The target was the ubiquitin-like modifier HUB1.

Target sequence: MSKEGSSGSSIGEFEEEEEEHLSSPSPSTPEESTMVSMIEVIANDRLGRKVRVKCSPEDTVGDLKKLIAAQTGTDPSKIQLKKWYTIYKDHITLADYEIHDGMSLEMY

Starting minibinder sequence: GIEELRRIYERVRARPESFSEEELEEIHRRVAEAIQRAEGEAERFYLRMLRLLRRALREARRARAAARRASQ

The predicted pose of the binder on its target:
Amino acid sequence: MSKEGSSGSSIGEFEEEEEEHLSSPSPSTPEESTMVSMIEVIANDRLGRKVRVKCSPEDTVGDLKKLIAAQTGTDPSKIQLKKWYTIYKDHITLADYEIHDGMSLEMY
Amino acid sequence: GIEELRRIYERVRARPESFSEEELEEIHRRVAEAIQRAEGEAERFYLRMLRLLRRALREARRARAAARRASQ
């Protein structure tokens, strides 16, 4: 007999009003010059907390640690990021490690 | 050294199934340590090797799981 306590999340009906300046319609989807797309990386600490950081694949691991530290109020030099046996080095880019959007890393 | 790991890399690339999971994990650990002290071209090579080892381990684990299901 399973008992579901109904979650009382109220869903406000929202109609987003898109009152923009009638900016120019998108001329096209050109991707000729913009090669960088933002990704989201998830750092899991050993207590099960998750820190989600938007960054560029061209950022280094050191840059990512600085972003994490800014969100958590910690010292970036004391952050280690790991996945399996790989301890991620500060100057190597996220792209070079093949860190993709939505990828989760261990932090300690 | 790097020459020893380069020879291992080519053997893993050619015949990944000839290595046990334990051997692949040990090589993976050695490469992870080597990256820590490497710079420049050596570092790029170790990164490439790291990627290969992760793929080989993942495939070995998938093959083992599939074999256990087939023999059940």

All structures and binding effects described here were predicted by computation, not measured.

The first step was L to F at position 47, in the binder's third helix. With this mutation in place, the binder was predicted to fall far short of the starting design. L47 had rested against the target's I92, D96 and Y97, whereas the F47 variant could not be placed reliably on HUB1. A rigid aromatic ring may not have fitted the space that leucine occupied. The starting design remained the template, the best design so far.

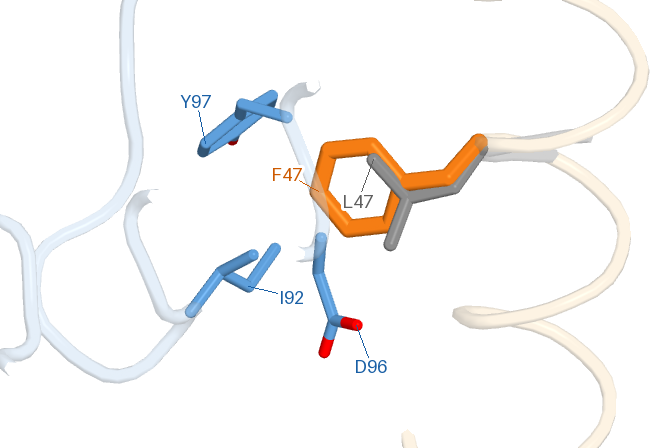
L to F at position 47, overlaid on the earlier pose, with the old side chain in gray, the new one in orange and target residues I92, D96 and Y97 in blue. These views use one predicted model apiece and draw its polar contacts as dashes; the text goes by what most predictions agree on, which may be fewer bonds.

What L to S at position 47 produced was much weaker predicted binding. Again no dependable pose emerged, and the mutation was dropped. Serine is small and polar, so it probably could not cover the hydrophobic surfaces of the target's I92 and Y97 as leucine had.

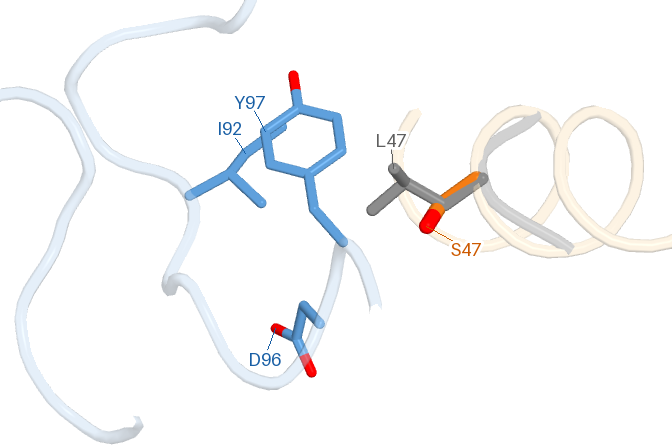
L to S at position 47, overlaid on the earlier pose beside target residues I92, D96 and Y97.

Binding was next modelled for E to V at position 43, also in helix 3, which hurt it badly. E43 had formed a salt bridge with the target's K89, hydrogen-bonded to its H91, and lain against both H91 and I92. Valine has neither the charge nor a hydrogen-bonding side chain, which likely explains why the variant had no convincing placement. The template kept E43.

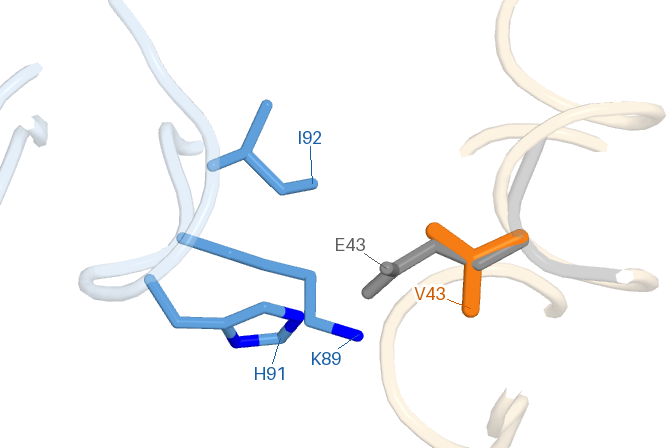
E to V at position 43, overlaid on the earlier pose beside target residues K89, H91 and I92.

With H to F at position 28, in helix 2, the binder appeared in the prediction to outbind the template. H28 had made no consistent contact, while F28 grazed the target's loop residues W84 and T86. The pose shifted, and the binder's I35 stopped packing against the target's K89. A nonpolar ring may have suited this aromatic loop better than histidine, though such light contact hardly accounts for the gain. This variant became the template.

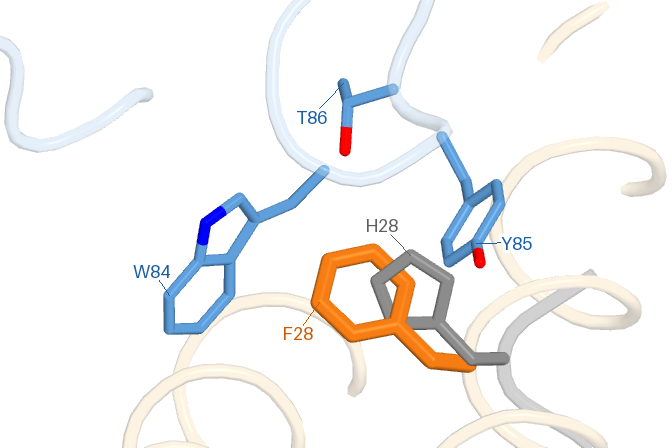
H to F at position 28, with target residues W84, Y85 and T86.

Changing R to V at position 54, in helix 3, produced far weaker computed binding. In the template, R54 had donated a hydrogen bond to the backbone of the target's Y97. V54 only brushed the target's A95 and D96, and the binder adopted a different pose. Arginine's long reach and polar tip had plausibly helped to orient the helix, and R54 stayed.

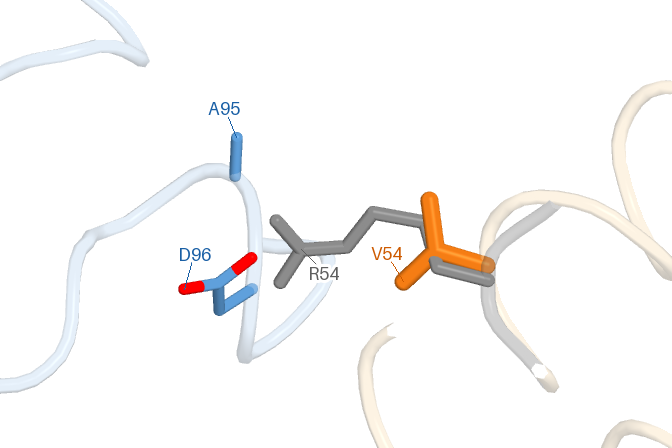
R to V at position 54, with the old binder overlaid on the new pose near target residues A95 and D96.

L to F at position 47 was then evaluated on the template carrying F28, and it severely hurt predicted binding. Leucine's packing against the target's I92, D96 and Y97 once more gave way to an uncertain placement. The change in helix 2 had apparently done nothing to accommodate a ring here, so the mutation was discarded.

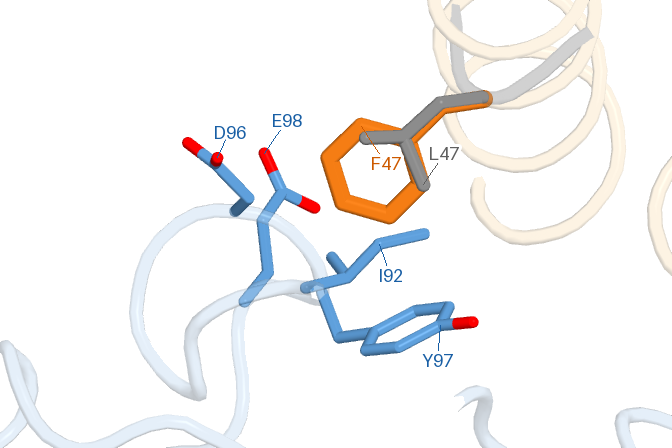
L to F at position 47, overlaid on the earlier pose beside target residues I92, D96, Y97 and E98.

With R to Y at position 55, in helix 3, the binder was expected to underperform the template by a wide margin. R55 had formed a salt bridge with the target's E98, and the variant had no trustworthy pose. Neutral tyrosine cannot replace that charge pairing, which suggests that the attraction to E98 mattered. The template was unchanged.

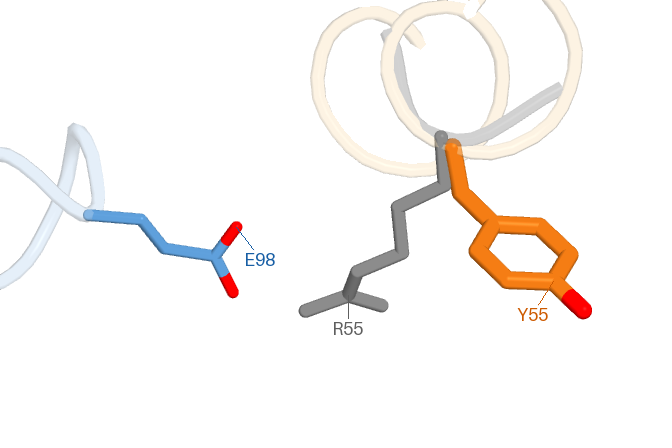
R to Y at position 55, overlaid on the earlier pose beside target residue E98.

What R to W at position 54 produced in the model was a steep drop in binding. Arginine's hydrogen bond to the backbone of the target's Y97 was exchanged for a glancing contact with its W84. Both a small and a large hydrophobic residue had now fared poorly, pointing to a need for polarity or charge as well as reach. R54 was retained.

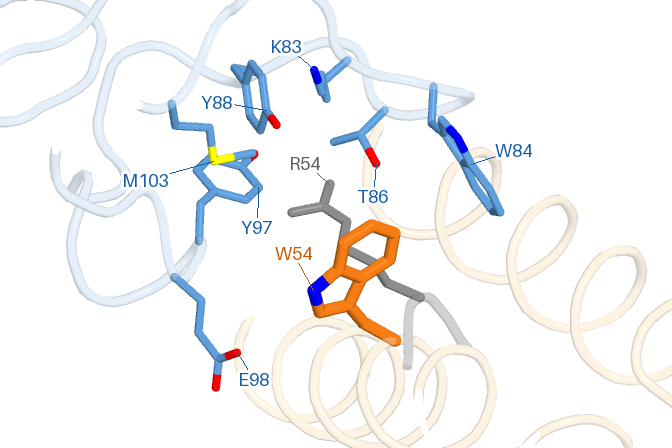
R to W at position 54, with target residues including W84, Y97 and E98.

Binding was computed for L to Q at position 47, which greatly impaired it. Where leucine had sat against the target's I92, D96 and Y97, glutamine left no clear pose to inspect. The two are broadly similar in size, so filling the space was probably not enough without a nonpolar surface of suitable shape. The template kept its leucine.

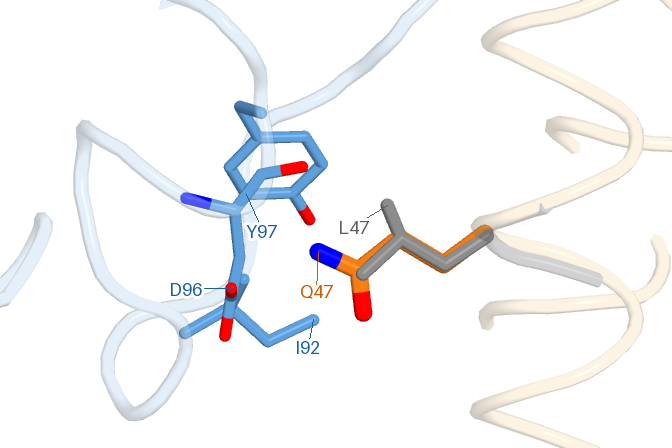
L to Q at position 47, overlaid on the earlier pose beside target residues I92, D96 and Y97.

With I to L at position 35, in helix 2, the binder was predicted to bind more tightly than the template. L35 kept the backbone hydrogen bond to the target's K89 and also packed against that lysine. As the pose shifted, the binder's Q36 traded a hydrogen bond to the backbone of the target's I87 for packing against it, and the binder's R54 gained a salt bridge with the target's E98. Moving the side chain's branch point farther from the backbone may have let the helices settle more favorably. L35 joined F28 in the template.

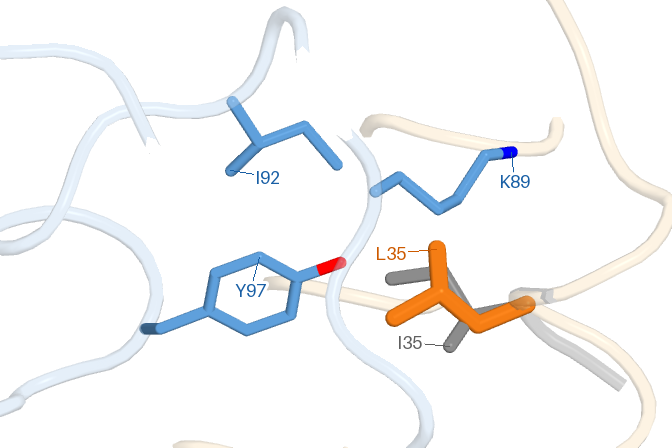
I to L at position 35, with the old binder overlaid on the new pose near target residues K89, I92 and Y97.

The mutation R to K at position 51, in helix 3, produced tighter modelled binding. R51 had made a salt bridge with the target's D96, hydrogen-bonded to that residue's backbone and leaned on the target's E98. In a shifted pose, K51 lost the hydrogen bond but kept the salt bridge and packed against both acidic residues. Lysine's smaller charged tip may have fitted more easily there. K51 was carried forward.

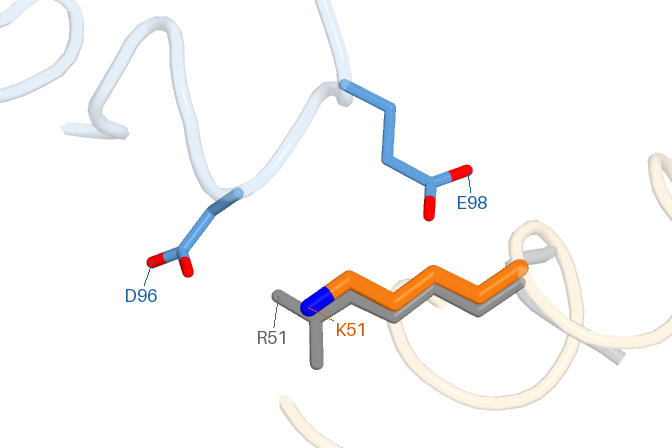
R to K at position 51, with target residues D96 and E98.

The next step evaluated A to F at position 32, in helix 2, which sharply reduced predicted binding. A32 had sat against the target's Y85, whereas F32 reached its K83, W84, T86, Y88 and Y97. The pose moved, and the binder's R29, L35 and Q36 gained packing with the target's W84, Y97 and T86, respectively. However, the binder's E25 left the target's W84, and its F28 and R29 left the target's Y85. The bulky ring seems to have disrupted a close fit that the new contacts could not replace. A32 stayed.

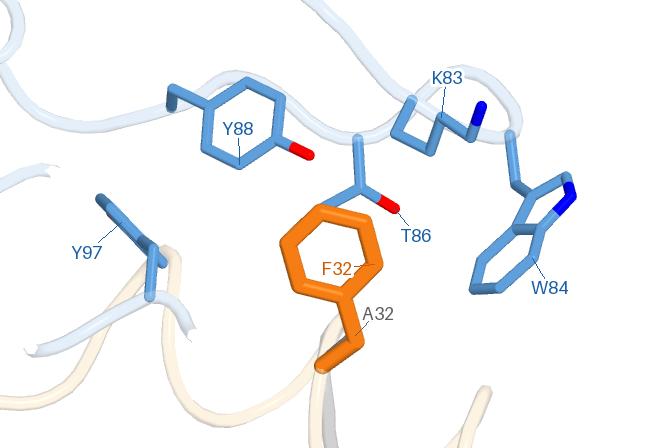
A to F at position 32, with the old binder overlaid on the new pose near target residues K83, W84, T86, Y88 and Y97.

With L to F at position 57, in helix 3, the binder roughly matched the template in predicted binding. The pose shifted, but F57 lay against the target's W84 just as L57 had. Pairing two aromatic rings brought no evident advantage, and the template kept L57.

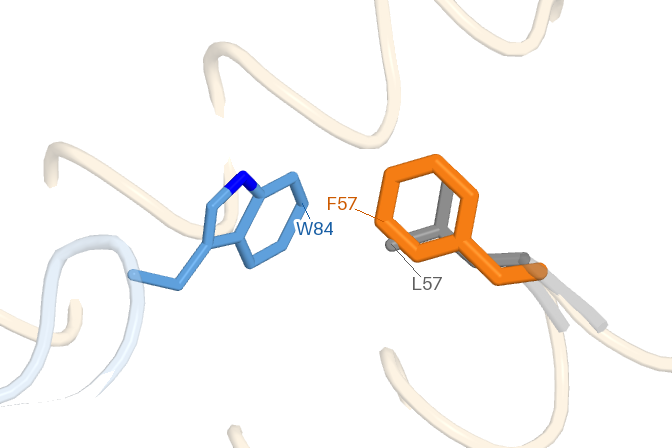
L to F at position 57, with target residue W84.

What A to M at position 38 produced was weaker computed binding. This residue, in the loop between helices 2 and 3, kept its backbone hydrogen bond to the target's K89, but the binder's L35 lost its packing against that lysine. The longer side chain may have disturbed the local fit while adding no contact of its own. The mutation was not kept.

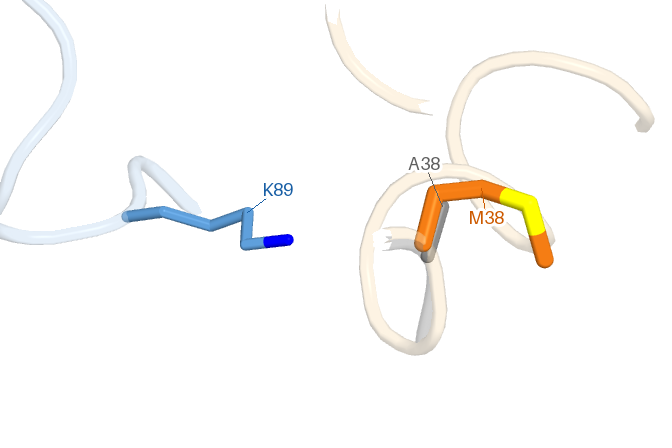
A to M at position 38, with target residue K89.

Binding was modelled for F to R at position 28, which damaged it severely. By this stage F28 was nestled against the target's W84 and Y85, and with arginine no reliable pose was found. Together with the earlier comparison against histidine, this suggested that the aromatic patch preferred a nonpolar ring to a polar or charged group. F28 remained.

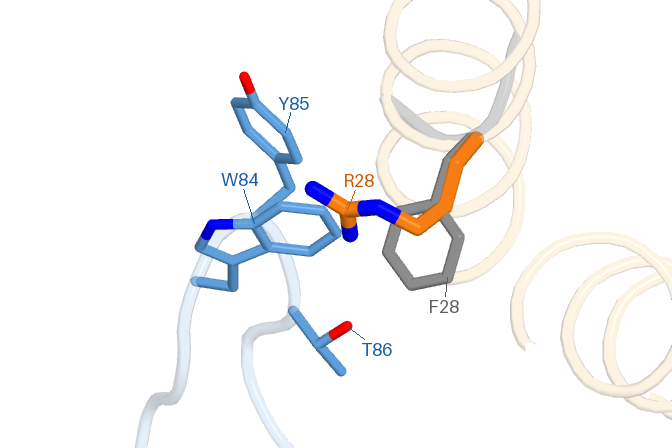
F to R at position 28, overlaid on the earlier pose beside target residues W84, Y85 and T86.

With L to Y at position 47, the binder was predicted to trail far behind the template. L47 had been tucked against the target's I92 and Y97, and the tyrosine variant could not be positioned with any certainty. As with phenylalanine, the ring was probably too bulky or too rigid, so leucine stayed.

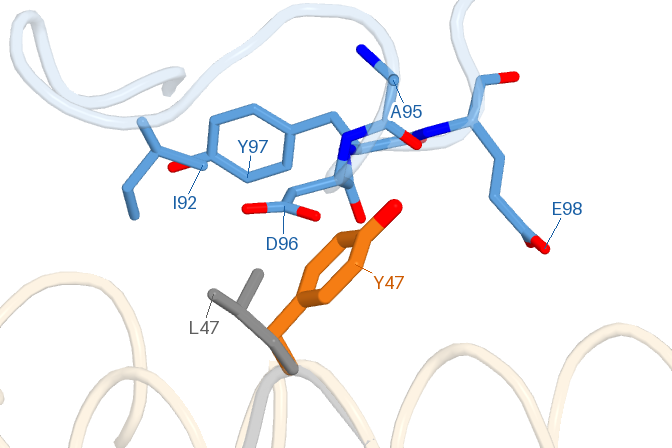
L to Y at position 47, overlaid on the earlier pose beside target residues including I92, D96 and Y97.

Changing A to L at position 38 produced weaker predicted binding. As with methionine, the backbone hydrogen bond to the target's K89 survived, while packing between the binder's L35 and K89 disappeared. The same loss with two differently shaped side chains suggested that size was the problem. The template kept A38.

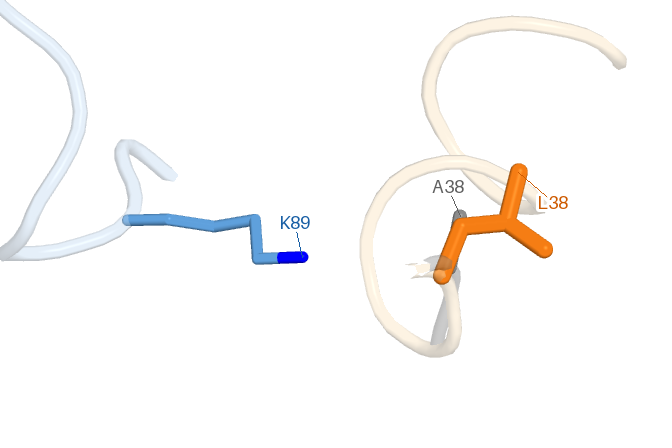
A to L at position 38, with the old binder overlaid on the new pose near target residue K89.

Binding was computed for L to H at position 57, which neither helped nor hurt it appreciably. L57 had touched the target's W84, while H57 made no lasting contact. That packing therefore seemed to contribute little, and the template was left as it was.

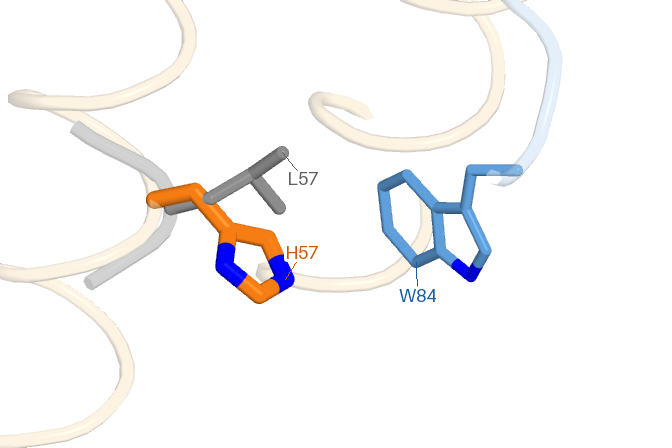
L to H at position 57, with target residue W84.

With R to K at position 54, the binder appeared in the model to underperform the template. R54 had both packed against the target's E98 and formed a salt bridge with it. K54 kept the bridge and hydrogen-bonded to the backbone of the target's Y97, but lost the packing. Charge alone was apparently not enough, and arginine's broad, flat tip may have covered E98 better. R54 was kept.

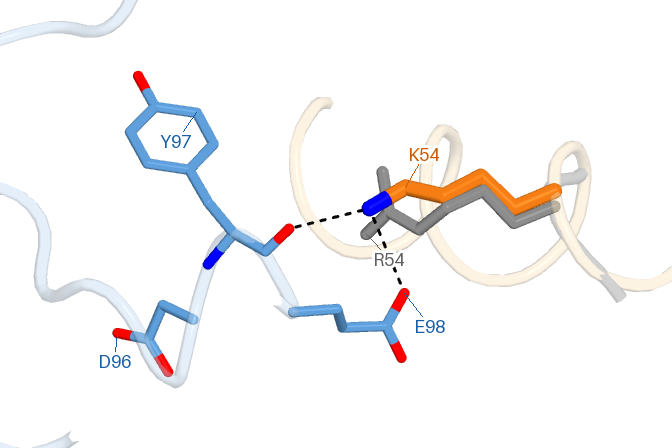
R to K at position 54, with target residues D96, Y97 and E98.

The best design overall combined H to F at position 28, I to L at position 35 and R to K at position 51. It was predicted to bind far better than the starting design, with a confidently modelled interface.

Final sequence: GIEELRRIYERVRARPESFSEEELEEIFRRVAEALQRAEGEAERFYLRMLKLLRRALREARRARAAARRASQ

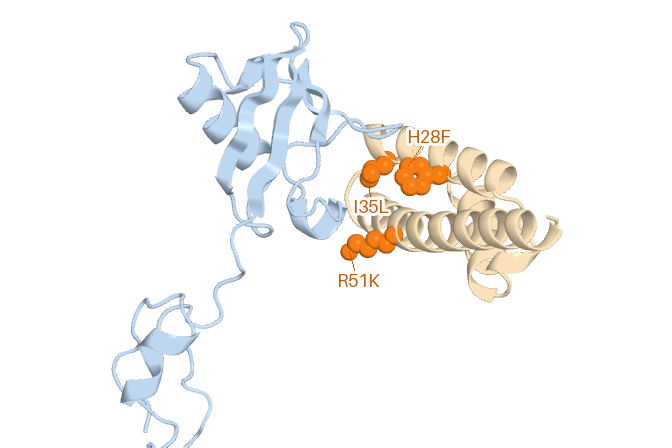
The whole final complex, with the target in pale blue, the binder in pale orange and the side chains that differ from the start as orange spheres.

The predictions favored a binder that matched three neighboring parts of HUB1. At the target's aromatic W84 and Y85, they favored a nonpolar ring at binder position 28 and a small alanine at 32. Around the target's K89, H91, I92 and Y97, they favored leucine at 35 to pack against the lysine, alanine in the loop at 38, glutamate at 43 for its salt bridge and hydrogen bond, and leucine at 47 for a hydrophobic fit. At the target's acidic D96 and E98, they favored positive charges, with lysine at 51 and arginine at 54 and 55. Lysine and arginine were not interchangeable, since the same swap improved predicted binding at 51 and weakened it at 54.

The changes to avoid, according to the predictions, were added bulk at binder positions 32 and 38, aromatic or polar replacements at 47, arginine at 28, and loss of charge at 43, 54 or 55. Position 57 tolerated both replacements tried and appeared to carry little of the interface.